# Swapping side chains on a nanobody against Ten1

The target is the CST complex subunit Ten1 from Aureobasidium: MSASSPLPSRLCSISQLPTLRSSDKVRFLGCVNHYDEATATLSLFHNFPTPQDRQIAQVDISQLLDTIDRQLLQIGAWINVVGYVTPSTSTNRIQVQAVIIWSAGAINLQQYETALVSRQTT

The starting binder is a 123-residue nanobody: QVQLQESGGGLVQPGGSLRLSCAASGFTLSNYPMYWVRQAPEKGLEWVSTIFGGSSASYYKDSVKGRFTVSRDNAKNTLYLQMNSLKPEDAAQYYCAKGPSWAFGDVDEIESRGQGTQVTVSS

The site on Ten1 spans strands bearing Arg27, Asn80, Ile100 and Trp102, a loop with Ala104 and Ile107, and a helical stretch with Gln111, Tyr112, Ala115 and Arg119. The nanobody meets it mainly through its CDR3 loop, with help from CDR2.

Numbering runs sequentially along each chain, without an antibody scheme. Both chains have a Trp102, so target residues are labelled as such below, and all others are the binder's. Every structure here, and every rise, fall or lack of change in binding, is computed rather than measured. Each candidate is made from and compared with the reference, the best design so far.

1. What happens with Gly99 to Ala and Trp102 to Phe, both in CDR3? Gly99 has no stable target contact. The binder's Trp102 rests against target Ile107, Gln111, Tyr112 and Ala115, and its backbone hydrogen-bonds to target Arg27. Prediction: Computed binding goes down. The model cannot place this candidate reliably. A smaller ring may cover the helix less well, or the added methyl may disturb the loop.

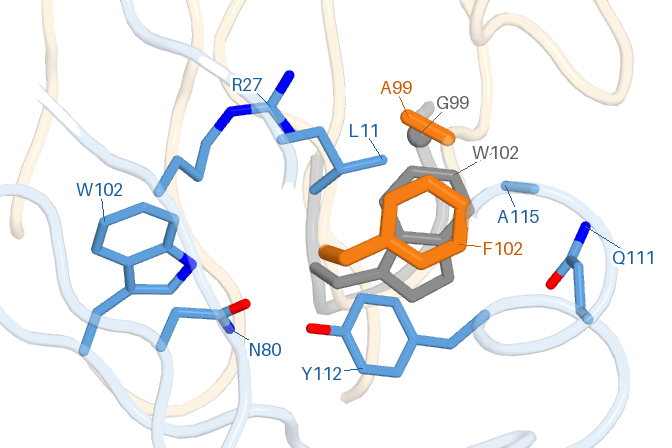
Trp102 to Phe and Gly99 to Ala, with old side chains gray, new ones orange, and target residues including Arg27, Gln111 and Tyr112 blue. The close-ups each come from a single predicted structure, whose polar contacts are dashed; the description keeps to bonds found in a majority of the models.

2. How does Ala103 to Trp fare? This CDR3 alanine only grazes target Arg27 and Trp102. Prediction: The swap is predicted to be severely damaging. No dependable binding arrangement emerges, perhaps because there is no room for an indole ring here.

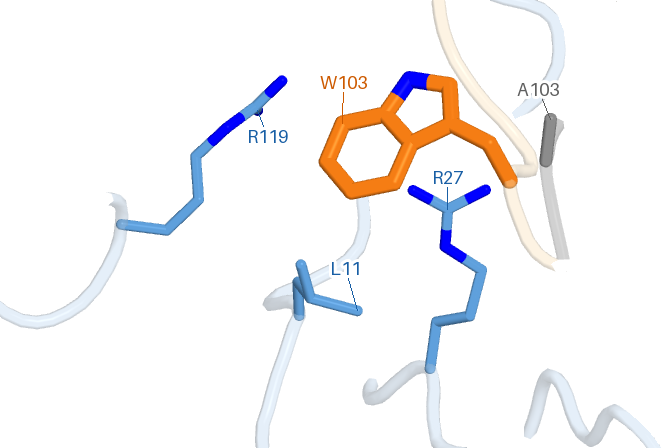
Ala103 to Trp, with target Leu11, Arg27 and Arg119.

3. What does Phe104 to Tyr do? The CDR3 phenylalanine lies against target Arg27, Ile100 and Trp102. Prediction: Computed binding is about unchanged, and the swap is not kept. Tyrosine retains target Arg27 and Trp102 and trades target Ile100 for Leu7 and Val82, while framework Trp47 leaves target Pro6. The gains and losses may cancel.

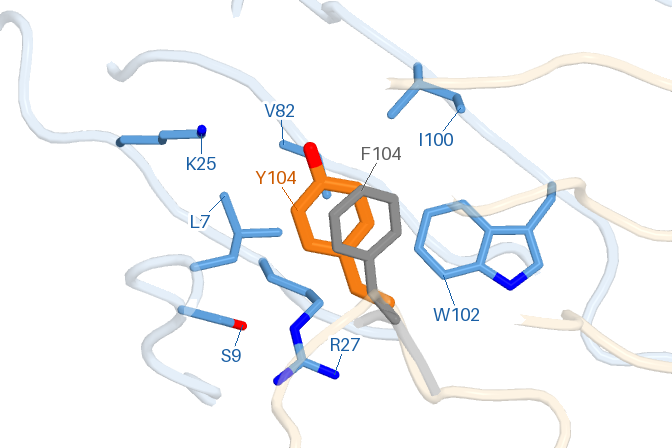
Phe104 to Tyr, with target Leu7, Arg27, Val82, Ile100 and Trp102.

4. What about Ser58 to Thr in CDR2, with Gly99 to Ala in CDR3? Neither original residue holds a steady contact with Ten1. Prediction: The pair is predicted to be damaging. Its placement is uncertain, so contacts offer no explanation. Ala99 also appears in candidate 1, which hints that the loop prefers glycine's backbone freedom.

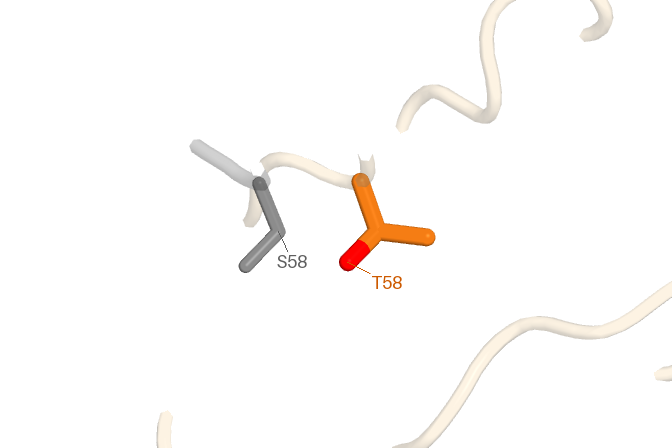
Ser58 to Thr, with no target residue near enough to draw.

5. What follows from Pro33 to Arg and Ser101 to Gln? Pro33 in CDR1 brushes target Trp102. Ser101 in CDR3 makes backbone hydrogen bonds to target Asn80 and Trp102, and sits against target Ala104, bonding to its backbone. Prediction: Computed binding drops sharply. No reliable complex is found. Either longer side chain could crowd a close fit.

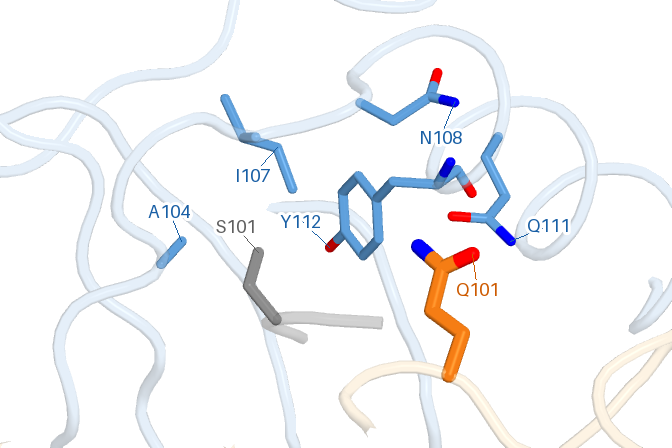
Ser101 to Gln, overlaid on the reference pose, with target Ala104, Ile107 and Tyr112.

6. How do Trp102 to Val and Asp106 to Tyr affect binding? The binder's tryptophan covers target Ile107 and the adjoining helix, while Asp106 in CDR3 forms a salt bridge with target Arg119. Prediction: Computed binding goes far down. The pose is unresolved, but valine lacks the ring's broad surface and tyrosine lacks the negative charge, so both are plausible causes.

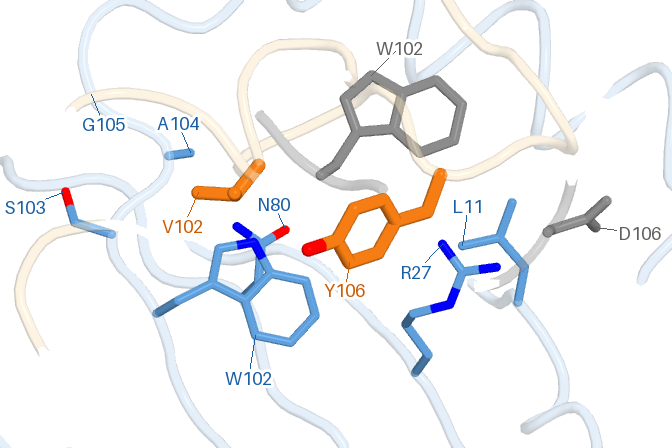
Trp102 to Val and Asp106 to Tyr, overlaid on the reference pose, with target Arg27, Asn80 and Trp102.

7. What comes of Phe52 to Leu with Trp102 to Gln? Phe52 in CDR2 leans on target Ile100 and Trp102, and the binder's Trp102 lies along the target helix. Prediction: Together they are predicted to be highly damaging. The model settles on no trustworthy pose. Removing both rings probably costs nonpolar contact, though their shares cannot be separated.

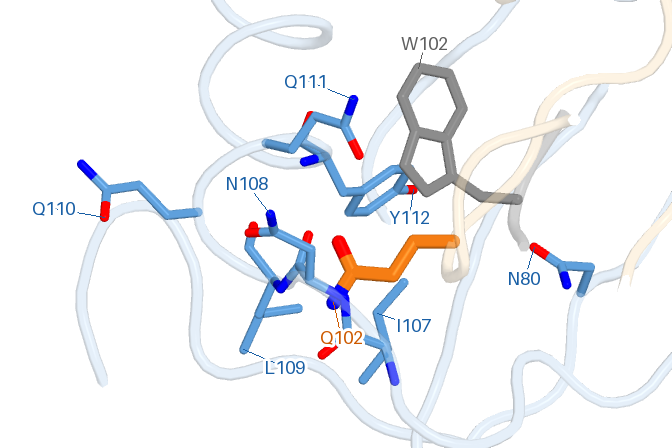
Trp102 to Gln, overlaid on the reference pose, with target Ile107, Gln111 and Tyr112.

8. What happens with Gly53 to Pro in CDR2 and Gly105 to Glu in CDR3? Neither glycine touches the target consistently. Prediction: Computed binding goes up, and this candidate becomes the reference. Pro53 meets target Trp102, while Glu105 touches target Pro8 and forms a salt bridge with target Lys25. Trp47 loses target Pro6, and Pro100 loosens from target Gln111. The new contacts may outweigh those losses, and replacing glycines may stiffen the loops, but neither swap can be credited alone.

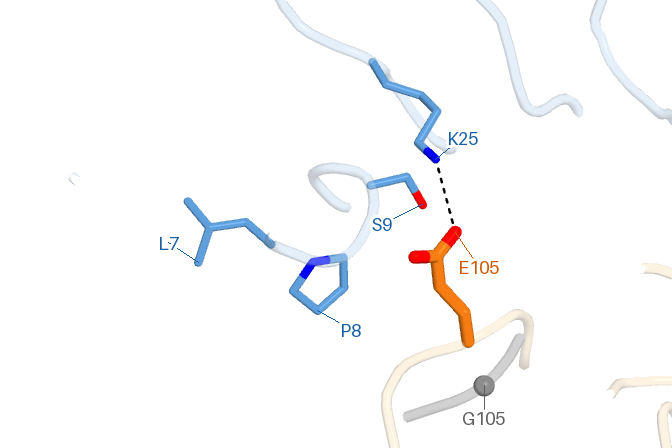
Gly105 to Glu, with target Leu7, Pro8, Ser9 and Lys25.

9. How do Pro53 to Glu and Ser101 to Phe fare? Pro53 rests on target Trp102, and Ser101 hydrogen-bonds to target Asn80, Trp102 and Ala104. Prediction: Computed binding falls steeply. Glu53 hardly reaches target Trp102. Phe101 contacts target Tyr112 without serine's hydrogen bonds, and the binder's Glu111 loses its bond to target Gln111. The bulky ring may push CDR3 out of position, and a carboxylate may suit the target tryptophan poorly.

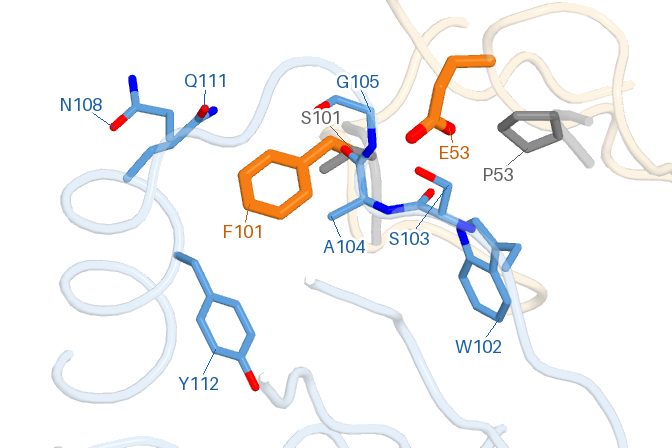
Ser101 to Phe and Pro53 to Glu, with target Trp102, Ala104 and Tyr112.

10. What does Pro100 to Phe do? This CDR3 proline has only a glancing contact with target Gln111. Prediction: The swap is predicted to be advantageous and joins the reference. Phe100 lies against target Gln111, probably because its larger ring reaches further. The gain comes although Phe104 leaves target Ile100, Glu105 loses its salt bridge to target Lys25, and Glu111 loses its hydrogen bond to target Gln111.

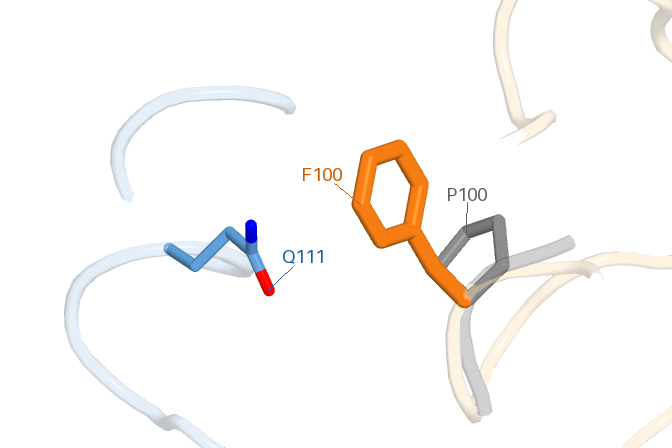
Pro100 to Phe, with target Gln111.

11. What about Ala103 to Gly? The alanine lightly touches target Arg27 and Trp102. Prediction: Computed binding goes down. Glycine makes the same faint contacts, so these do not explain the result. With tryptophan also disfavored, alanine may be small enough to fit while keeping the loop steadier than glycine does.

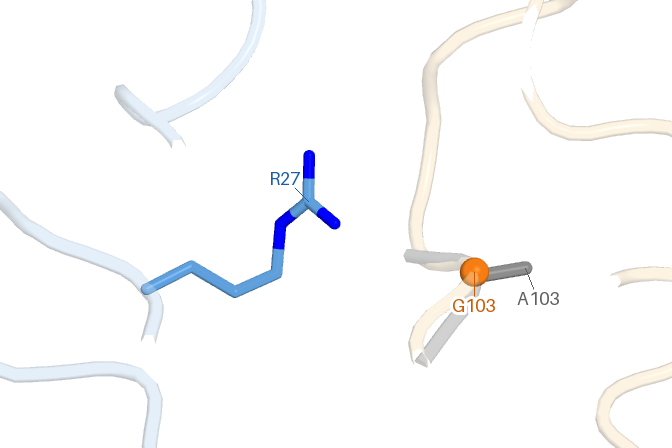
Ala103 to Gly, with target Arg27.

12. What follows from Ser55 to Val and Asp106 to Ile? Ser55 in CDR2 skims target Thr67, and Asp106 pairs with target Arg119. Prediction: The combination is predicted to be very damaging. Val55 gains contact with target Thr67 and Ile68, but Ile106 merely brushes target Ala3, and the binder's Trp102 loses target Leu11 and Gln111. The missing salt bridge is a likely contributor, consistent with candidate 6.

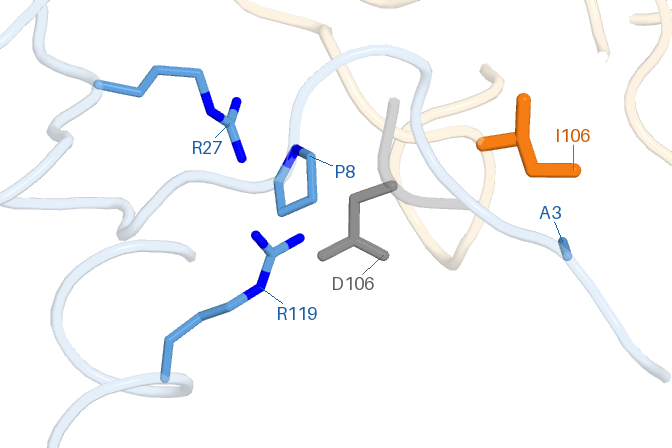
Asp106 to Ile, with target Ala3, Pro8, Arg27 and Arg119.

13. How do Pro33 to Ala and Trp102 to Ile affect binding? Pro33 now sits against target Trp102. The binder's Trp102 contacts target Leu11, Ile107, Gln111, Tyr112 and Ala115, with its backbone bonded to target Arg27. Prediction: Computed binding goes down by a wide margin. The candidate has no clear placement. Isoleucine is hydrophobic but probably cannot span the same patch, and losing proline may add to the cost.

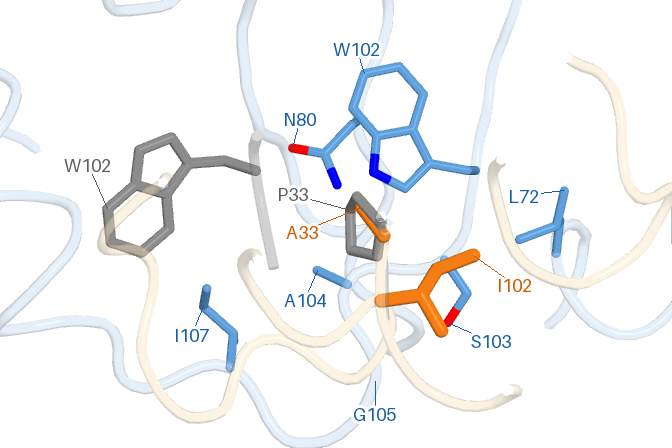
Trp102 to Ile and Pro33 to Ala, overlaid on the reference pose, with target Asn80, Trp102 and Ile107.

14. What comes of Glu105 to Ala and Asp108 to Gln, both in CDR3? Glu105 touches target Pro8 and hydrogen-bonds to the side chain and backbone of target Ser9. Asp108 just reaches target Arg119. Prediction: The pair is predicted to be damaging. Ala105 holds no lasting contact, Gln108 stays marginal, and the binder's Trp102 loses target Ile107 and Gln111. Lost hydrogen bonds could be responsible, as could less negative charge near a basic surface.

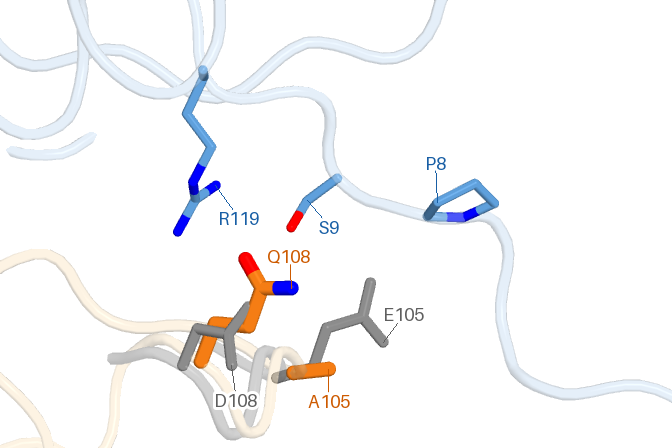
Glu105 to Ala and Asp108 to Gln, with target Pro8, Ser9 and Arg119.

15. What does Pro33 to Met do? The CDR1 proline rests against target Trp102. Prediction: Computed binding drops sharply. Methionine keeps that contact and Ser101 gains one with target Ile107. However, Ser101 loses its backbone bond to target Trp102, the binder's Trp102 leaves target Ile107, and Glu105 loses its bond to the backbone of target Ser9. The longer side chain seems to displace CDR3.

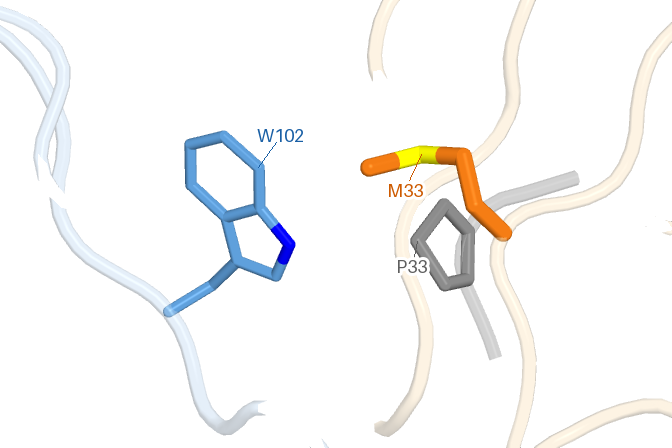
Pro33 to Met, with target Trp102.

16. How do Pro53 to Ile and Phe104 to His fare? Both original residues touch target Trp102, and Phe104 also meets target Arg27 and Val82. Prediction: These swaps are predicted to be strongly damaging. Ile53 shifts to target Ala104. His104 keeps target Arg27 and Trp102 and hydrogen-bonds to target Ser9, but leaves target Val82. Ser101 gains target Ile107, while the same hydrogen bonds break as in candidate 15. Poorer nonpolar packing around the target tryptophan may be the cause.

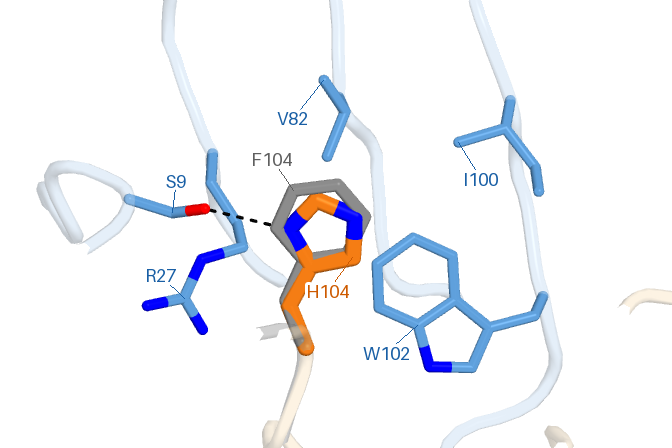
Phe104 to His, with target Ser9, Arg27, Val82 and Trp102.

17. What happens with Ser58 to Thr and Phe104 to Tyr? Ser58 has no regular target partner, while Phe104 contacts target Arg27, Val82 and Trp102. Prediction: Computed binding goes up, and both swaps enter the reference. Tyr104 keeps those contacts and adds a hydrogen bond to target Lys25, while Thr58 still has no steady partner. The new bond is a plausible reason, but tyrosine alone is neutral in candidate 3, so the gain may depend on Thr58 or on the swaps adopted since.

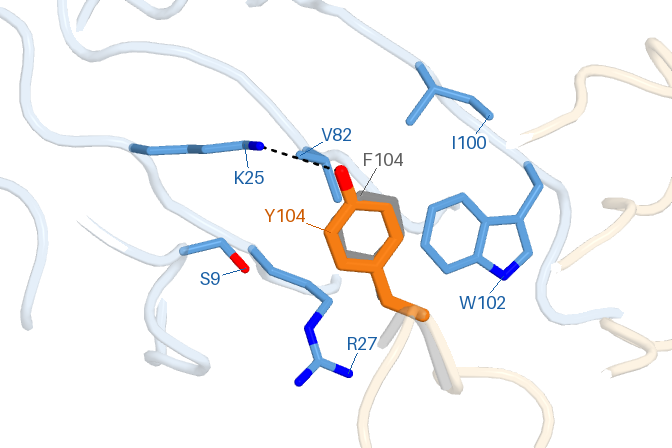
Phe104 to Tyr, with target Lys25, Arg27, Val82 and Trp102.

The best design overall is candidate 17: QVQLQESGGGLVQPGGSLRLSCAASGFTLSNYPMYWVRQAPEKGLEWVSTIFPGSSATYYKDSVKGRFTVSRDNAKNTLYLQMNSLKPEDAAQYYCAKGFSWAYEDVDEIESRGQGTQVTVSS

It carries Gly53 to Pro, Ser58 to Thr, Pro100 to Phe, Phe104 to Tyr and Gly105 to Glu. Its computed binding is far above that of the starting nanobody, and its interface is modelled with confidence.

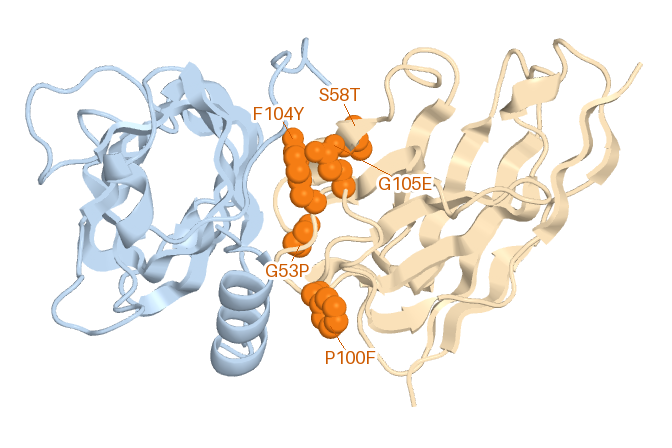
The whole final complex, with Ten1 pale blue, the nanobody pale orange, and side chains that differ from the start as orange spheres.

What does Ten1 want from a binder? The predictions favor a CDR3 that combines large aromatic residues with small ones. Phe100 and Trp102 cover the target helix, and Tyr104 lies across target Arg27, Val82 and Trp102, where phenylalanine also fits. Between them, Ser101 makes backbone hydrogen bonds to the target strands, and Ala103 is preferred to both glycine and tryptophan. Pro33, Phe52 and Pro53 supply nonpolar rings around target Trp102.

The predictions also favor acidic side chains facing the target's basic ones. Asp106 pairs with target Arg119, and Glu109, never varied, pairs with target Arg27 and Arg119. Glutamate appears useful at binder position 105 too, although its contacts shift and are not among the steady ones in the final model.

On the binder, the predictions argue against long or bulky side chains at 33, 101 and 103, smaller replacements for Trp102, and hydrophobic or aromatic replacements for Asp106. Single swaps support this advice at 33 and 103, while at 101, 102 and 106 it is inferred from swaps made in pairs.